The target was a DUF930 domain-containing protein from Microvirga.

Target sequence: MTTPMVRFTLATSAFLLCLGSAQAANSRLPAGFMKMEPKTRSLQICNYKGSREIAKEKEYSRLDRVVVDAMSSPTFDRNVISGDGGAFRVRGQWHRLQFKCVLADDNLSATSFTYQVGDIIPEDEWERYGLWR

Starting minibinder sequence: QKISLEDLKKNFKSKEELKKIMREAVEQYSEEEILEAFRKAIEKGSYKSIFGEKQEELKAAAEFFIEAGDLQQLRRAILRLL

Predicted structure:
């Protein structure tokens, strides 16, 4: 009866999509999402899509954070957001992340996320970027 | 020099102060504990004098990121509002 599914539904979104919401997926967006500043929303869409795509690799299947703007601001070019300053965390280690995220026309979902995994970010750099174990 | 979660409930006046508080907090507390402290502070209106009309955007970010369990993104969202 704990409802952790509600607390992380969009971040892990599988529960929301699996719960009879197939007919009205957009109506189940978490509270607060549409009220956020548009660039912040777009970054979250890309963080979420990136987490799903990167986790397809078994090595990264337990990732628990993606921050596409961790080390530098990405480029926003219409519906394409891209950069080489992202990061993701898996098993207490942060990897550099280069990415390209293409948003749907309504900017409420991503149609693609492609990426390259970079080197592990040395722990003495984490504070500069607001990263932690 | 340990930071209590009560320090998160007080007003912070700058990005640098928030960064310091958060760095110290993540060394001492779980992300869930820190997220709950932010939830309570925002519900009590602890940050109204800092954010003013941006209070609704703060509440929106809090609703989203606290329910997602994502302290990394909540911190970043708050910093953008400061």
């Amino acid at each position: 009866m704990t409802t952790p599914m509600v607390r992380f539904t969009l971040a892990t979104s599988a529960f929301l999509l699996c719960l009879g919401s197939a007919q009205a997926a957009n109506s189940r967006l978490p509270a607060g999402f549409m009220k956020m500043e548009p660039k912040t929303r777009s970054l979250q869409i890309c963080n979420y899509k990136g987490s799903r795509e990167i986790a397809k690799e078994k090595e990264y299947s337990r990732l628990d954070r993606v921050v596409v703007d961790a080390m530098s601001s990405p480029t926003f070019d219409r519906n394409v957001i891209s950069g080489d300053g992202g990061a993701f965390r898996v098993r207490g280690q942060w990897h550099r992340l280069q990415f390209k995220c293409v948003l749907a026309d309504d900017n409420l979902s991503a149609t693609s996320f492609t990426y390259q995994v970079g080197d592990i970010i040395p722990e003495d750099e984490w504070e500069r970027y607001g990263l932690w174990r | 020099q340990k930071i209590s979660l009560e320090d998160l409930k007080k007003n912070f006046k700058s990005k640098e102060e928030l960064k310091k508080i958060m760095r110290e907090a993540v060394e001492q507390y779980s992300e869930e504990e820190i997220l709950e402290a932010f939830r309570k502070a925002i519900e009590k209106g602890s940050y109204k004098s800092i954010f003013g009309e941006k209070q609704e955007e703060l509440k929106a970010a809090a609703e989203f990121f606290i329910e997602a369990g994502d302290l990394q993104q909540l911190r970043r969202a708050i910093l953008r509002l400061l």

All structures and outcomes described here were predicted computationally, and none was tested by experiment.

Round 1 changed binder phenylalanine 65 to tyrosine, altering a ring that rested against target Met36 and Gln44. The variant ranked far lower than the parent, the best design up to that point, and was discarded. It could not be placed reliably on the target, suggesting that the site tolerated an added hydroxyl poorly.

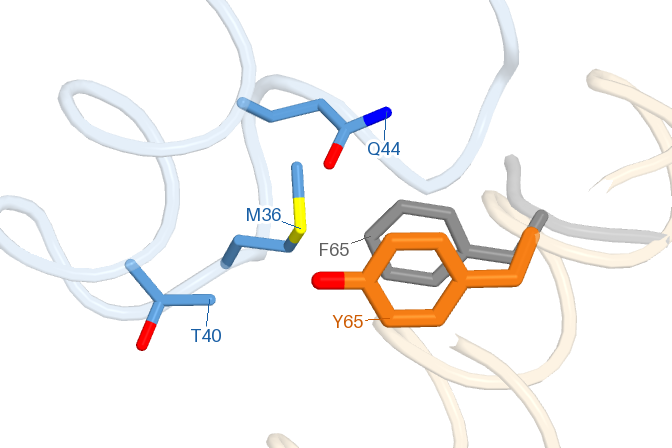
Phenylalanine 65 (gray) to tyrosine (orange), with target Met36, Thr40 and Gln44 (blue). Here and below, any dashes link polar atoms that lie close in one sampled model; only those that persist from model to model count as bonds in the text.

Round 2 combined glutamine 73 to glutamate with arginine 76 to glutamate. Gln73 had hydrogen-bonded to target Gln44, while Arg76 lay against target Val67 and Ala70 and formed a salt bridge with Asp69. Predicted affinity decreased sharply, and no dependable binding mode emerged. Repulsion from target Asp69 was a plausible cause, although the replacements were not tested separately.

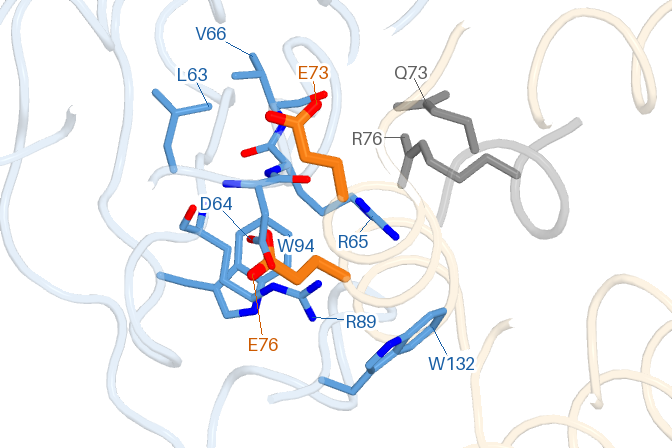
Glutamine 73 and arginine 76 to glutamate, overlaid on the parent's pose, with target Asp64, Arg65, Val66 and Arg89.

In round 3, glutamine 73 to threonine and arginine 80 to glutamine replaced the hydrogen-bond partners of target Gln44 and Thr40, respectively. The pair was predicted to be very harmful. The binder's position became uncertain, perhaps because the shorter side chains could not reach those residues.

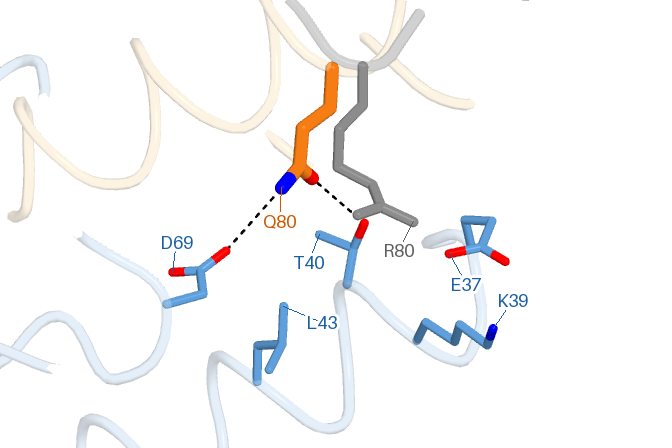
Arginine 80 to glutamine, with target Thr40, Leu43 and Asp69.

Round 4 changed arginine 75 to phenylalanine, at a position lying against target Trp132. The variant ranked higher and became the parent. Phe75 touched target Gly130 as well as Trp132, while binder Met22 reached Trp132 and binder Lys19 engaged target Arg128, though some packing elsewhere was lost. An aromatic ring probably complemented the broad tryptophan surface better than a flexible, charged chain.

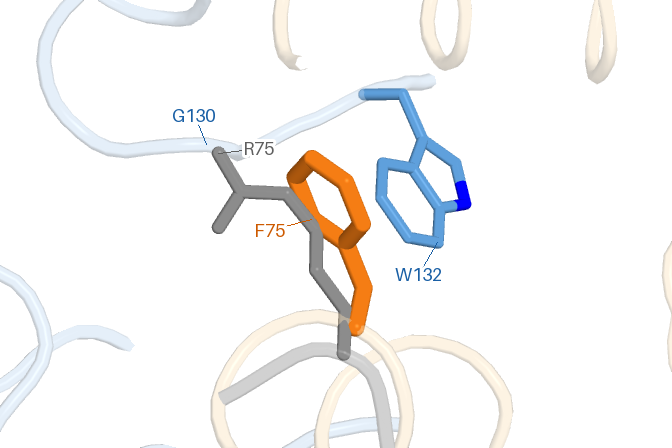
Arginine 75 to phenylalanine, with target Gly130 and Trp132.

Round 5 paired lysine 20 to arginine with arginine 80 to tyrosine. Lys20 had grazed target Glu127, and Arg80 in this parent formed a salt bridge with target Asp69. A large decrease in predicted affinity followed. Arg20 settled against Glu127, but Tyr80 found no lasting partner, so the lost salt bridge may have outweighed the gain.

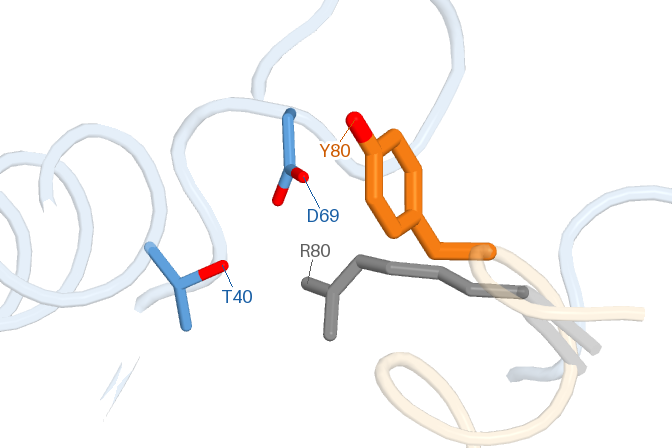
Arginine 80 to tyrosine, with target Thr40 and Asp69.

Valine 26 to isoleucine, in round 6, enlarged a side chain touching target Trp132. This design ranked lower than the parent. Ile26 met the same tryptophan, and the contacts did not explain the decline.

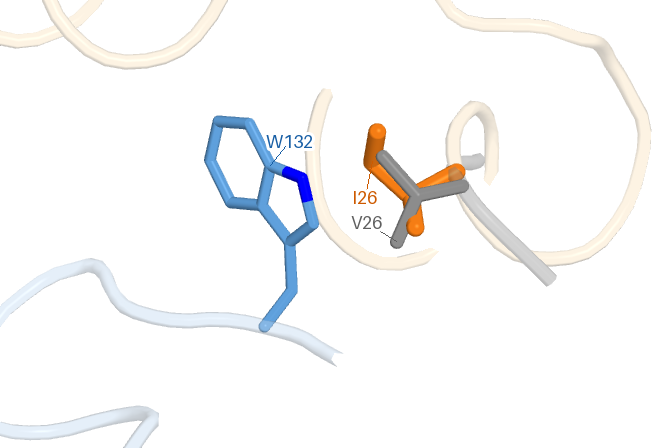
Valine 26 to isoleucine, with target Trp132.

Round 7 changed phenylalanine 65 to histidine, beside target Met36 and Gln44. The replacement was predicted to be harmful. His65 kept Gln44 but lost Met36, and binder Ala68 parted from target Ala14. The smaller, more polar ring was probably a poorer match for methionine.

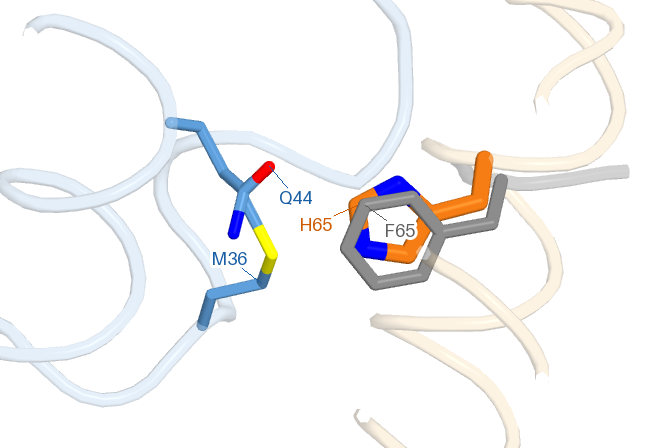
Phenylalanine 65 to histidine, with target Met36 and Gln44.

Round 8 joined phenylalanine 65 to threonine with aspartate 70 to serine. Phe65 had contacted target Met36 and Gln44, whereas Asp70 only brushed target Ala11, Thr12 and Arg65. The variant ranked much lower and had no well-defined placement. Loss of the ring was a likely contributor, but a role for the serine could not be excluded.

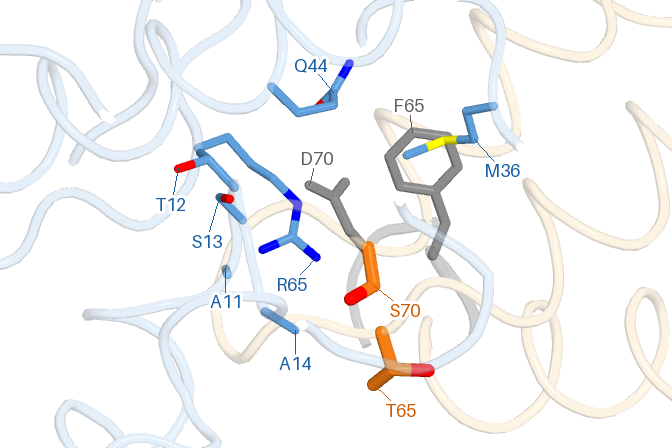
Phenylalanine 65 to threonine and aspartate 70 to serine, overlaid on the parent's pose, with target Ala11, Thr12, Met36, Gln44 and Arg65.

Round 9 changed glutamine 72 to lysine. The glutamine had sat among target Val67, Trp94 and Trp132, hydrogen-bonding to the Gly130 backbone. Predicted affinity decreased steeply, and the complex could not be modelled with confidence. This enclosed site probably suited a neutral amide better than a positive charge.

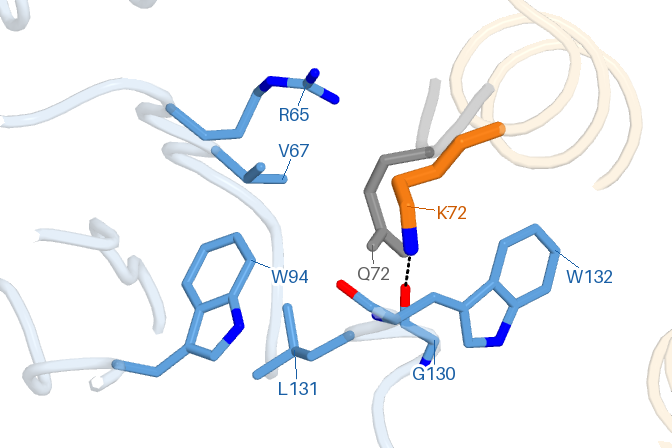
Glutamine 72 to lysine, with target Val67, Trp94, Gly130 and Trp132.

Round 10 combined valine 26 to isoleucine with phenylalanine 64 to tyrosine. Val26 had touched target Trp132, and Phe64 target Ala14, Pro30, Phe33, Met36 and Gln44. The pair was predicted to be helpful, and both were carried forward. Ile26 stayed on Trp132, while Tyr64 exchanged target Ala14 for Gly32. Binder Gln73 also gained a hydrogen bond to target Asn47, and binder Arg80 reached target Leu43. Since Ile26 alone had ranked lower, the gain likely depended on the tyrosine, which kept the aromatic packing while adding a polar tip.

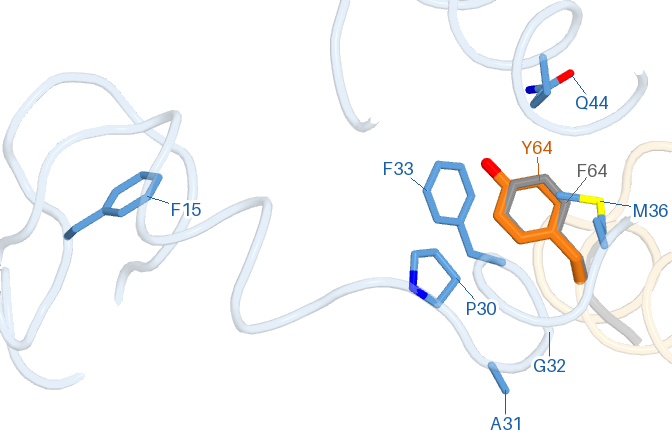
Phenylalanine 64 to tyrosine, with target Pro30, Gly32, Phe33, Met36 and Gln44.

In round 11, isoleucine 26 to asparagine put a polar group where a hydrocarbon had met target Trp132. The design ranked far lower than its parent. Asn26 still touched Trp132 and hydrogen-bonded to the backbone of target Arg133, but that bond apparently could not substitute for a nonpolar surface.

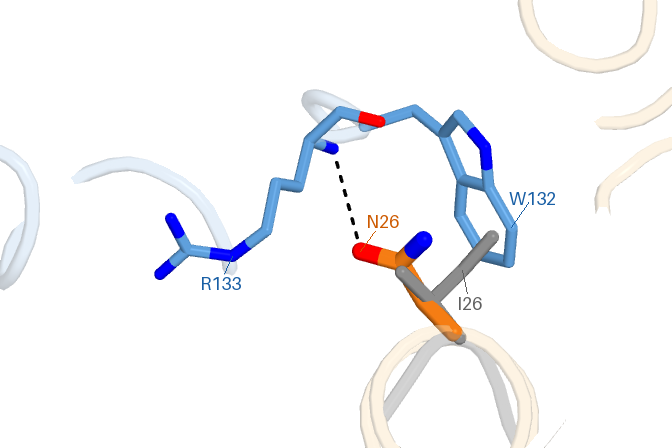
Isoleucine 26 to asparagine, with target Trp132 and Arg133.

Round 12 changed glycine 69 to glutamate, in a binder loop that skimmed target Arg65. The replacement was predicted to be harmless but offered no advantage, so the parent was retained. Glu69 hardly engaged the arginine either, which may explain why its charge added nothing.

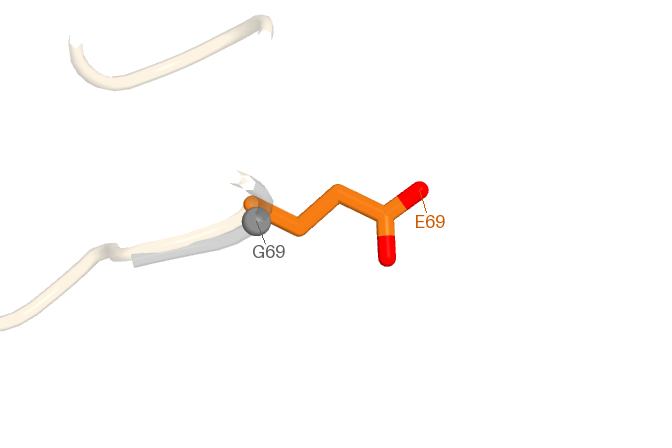
Glycine 69 to glutamate, with no target residue near enough to be drawn.

Round 13 changed arginine 80 to tryptophan, replacing a residue that leaned on target Leu43 and paired with Asp69. Predicted affinity decreased greatly. Trp80 made no persistent contact, and the binder shifted. Although binder Arg76 gained a salt bridge to Asp69, position 80 appeared to need its own long, positive side chain.

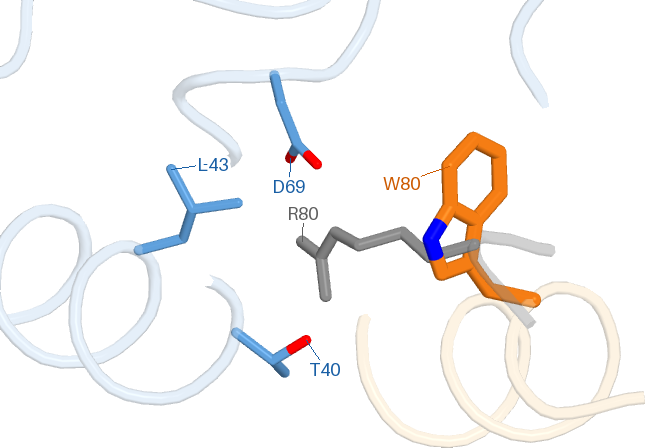
Arginine 80 to tryptophan, with target Thr40, Leu43 and Asp69.

Glutamate 57 to glutamine, in round 14, neutralized a side chain in marginal contact with target Glu37. Predicted affinity increased, making this variant the parent. Gln57 packed against Glu37, and binder Glu63 and Tyr64 gained hydrogen bonds to the target backbone at Gly32 and Ala31, respectively. Binder Lys19 lost target Arg128, and Glu63 its salt bridge with target Lys35. Relief of repulsion between the glutamates probably let this binder helix sit more closely.

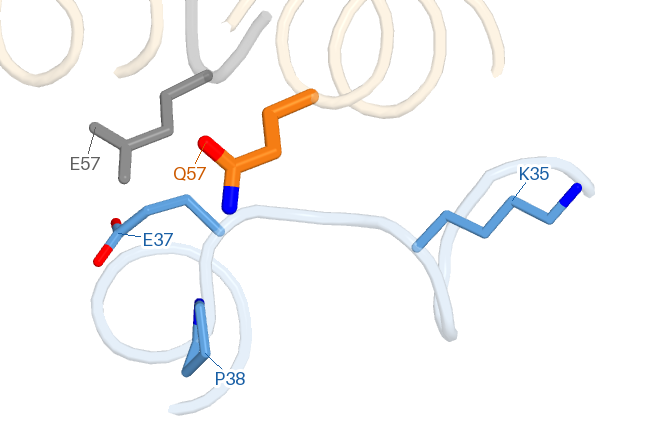
Glutamate 57 to glutamine, with target Lys35, Glu37 and Pro38.

Round 15 paired lysine 9 to alanine with glutamine 72 to lysine. Lys9 had no regular target partner, while Gln72 contacted target Trp94, Leu131, Trp132 and the Gly130 backbone. The combination was predicted to be very harmful. No reliable complex formed in the model, and round 9 suggested that Lys72 was sufficient to explain this.

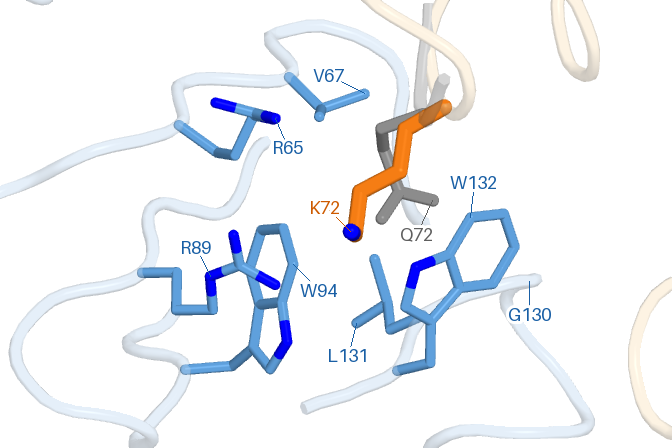
Glutamine 72 to lysine, with target Trp94, Gly130, Leu131 and Trp132.

Round 16 changed alanine 61 to serine, at a position just touching target Met36. The variant ranked much lower. Ser61 only grazed target Met36, Glu37 and Thr40, and binder Glu63 and Tyr64 lost their hydrogen bonds to the target backbone. An unpartnered hydroxyl, or serine's weaker preference for helices, may have unsettled this segment.

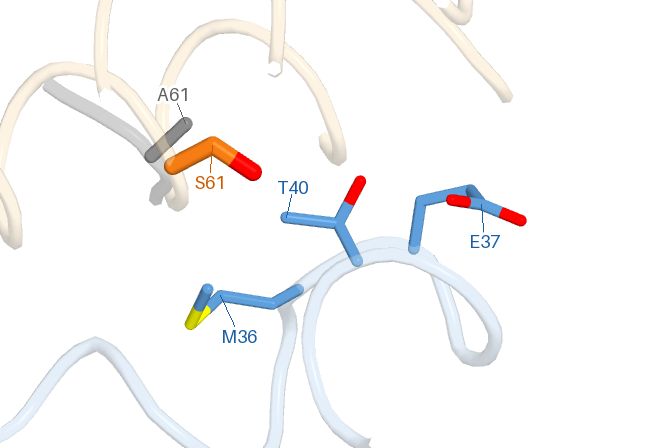
Alanine 61 to serine, with target Met36, Glu37 and Thr40.

In round 17, leucine 71 to aspartate accompanied glutamine 72 to lysine. Both original residues had bordered target Trp132, with Gln72 also reaching target Trp94, Gly130 and Leu131. Predicted affinity decreased severely, leaving the binding mode unresolved. Placing charges beside the tryptophans was probably unfavorable, though the aspartate's share remained unknown.

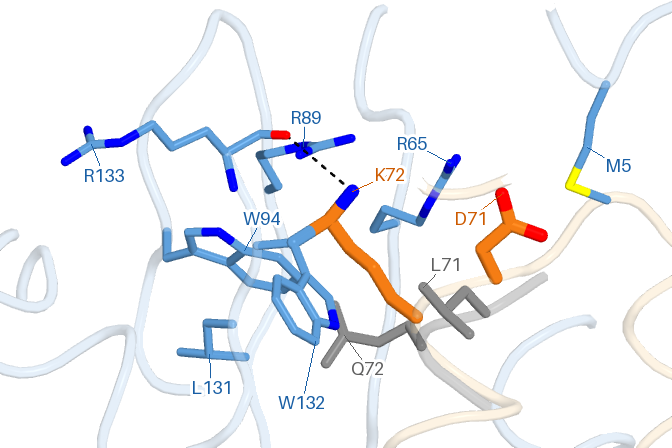
Leucine 71 to aspartate and glutamine 72 to lysine, with target Arg65, Trp94, Leu131 and Trp132.

Round 18 combined glutamate 31 to glutamine with leucine 71 to phenylalanine. Glu31 had formed a salt bridge with target Arg65 and a hydrogen bond to target Trp132, on which Leu71 rested. Together the replacements ranked far lower than the parent. Gln31 bonded instead to the backbone of target Arg133, Phe71 remained on Trp132, and binder Gln72 lost target Leu131. The missing charge pair, crowding by the ring, or both could have been responsible.

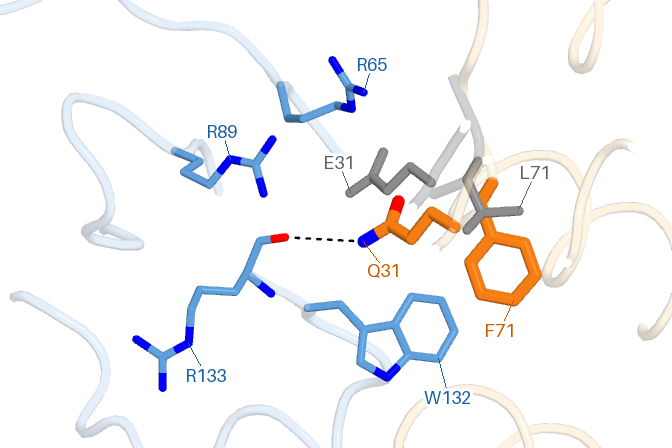
Glutamate 31 to glutamine and leucine 71 to phenylalanine, with target Arg65, Arg89, Trp132 and Arg133.

Round 19 changed leucine 81 to phenylalanine, where the leucine had lain against target Glu37. This was predicted to be strongly harmful. Phe81 kept that contact and binder Lys19 regained target Arg128, but binder Glu63 and Tyr64 lost their hydrogen bonds to target Gly32 and Ala31. The bulkier ring may have nudged their helix out of position.

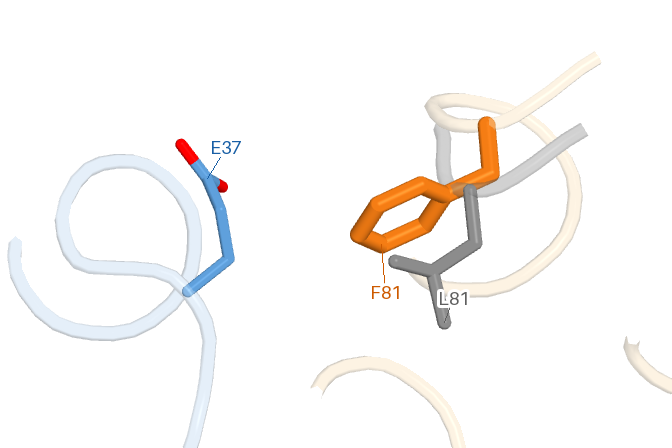
Leucine 81 to phenylalanine, with target Glu37.

The best design came from round 14 and ranked far higher than the starting binder. It carried valine 26 to isoleucine, glutamate 57 to glutamine, phenylalanine 64 to tyrosine and arginine 75 to phenylalanine, and its interface was predicted with confidence.

Final sequence: QKISLEDLKKNFKSKEELKKIMREAIEQYSEEEILEAFRKAIEKGSYKSIFGEKQEQLKAAAEYFIEAGDLQQLFRAILRLL

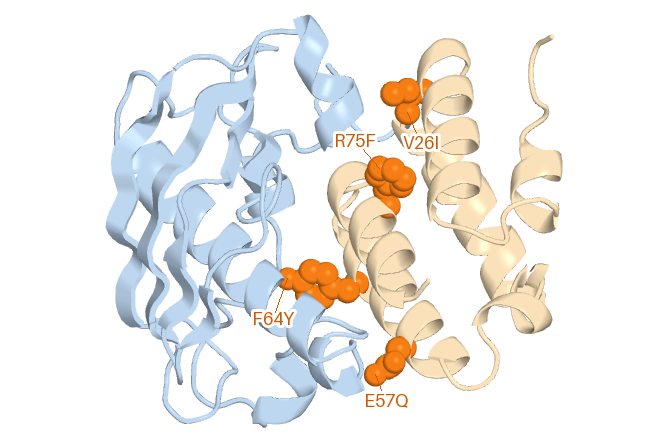
The final complex, with the target pale blue, the binder pale orange and side chains differing from the start as orange spheres.

Overall, the predictions favored a binder that surrounded target Trp132 with nonpolar side chains at positions 22, 26, 71 and 75, with phenylalanine preferred to arginine at 75 and valine outranking isoleucine at 26 when compared alone. Around target Met36 and Gln44, they favored binder Tyr64 and Phe65, supported by a small Ala61 and a neutral Gln57 facing target Glu37. The preferred polar contacts joined binder Glu31 to target Arg65, binder Gln72 to the target Gly130 backbone, binder Gln73 to target Asn47, and binder Arg76 and Arg80 to target Asp69, although positions 31, 73 and 76 were never varied alone. The predictions argued against lysine at 72, more polar side chains at 26, 61 and 65, and bulky aromatic rings at 80 and 81.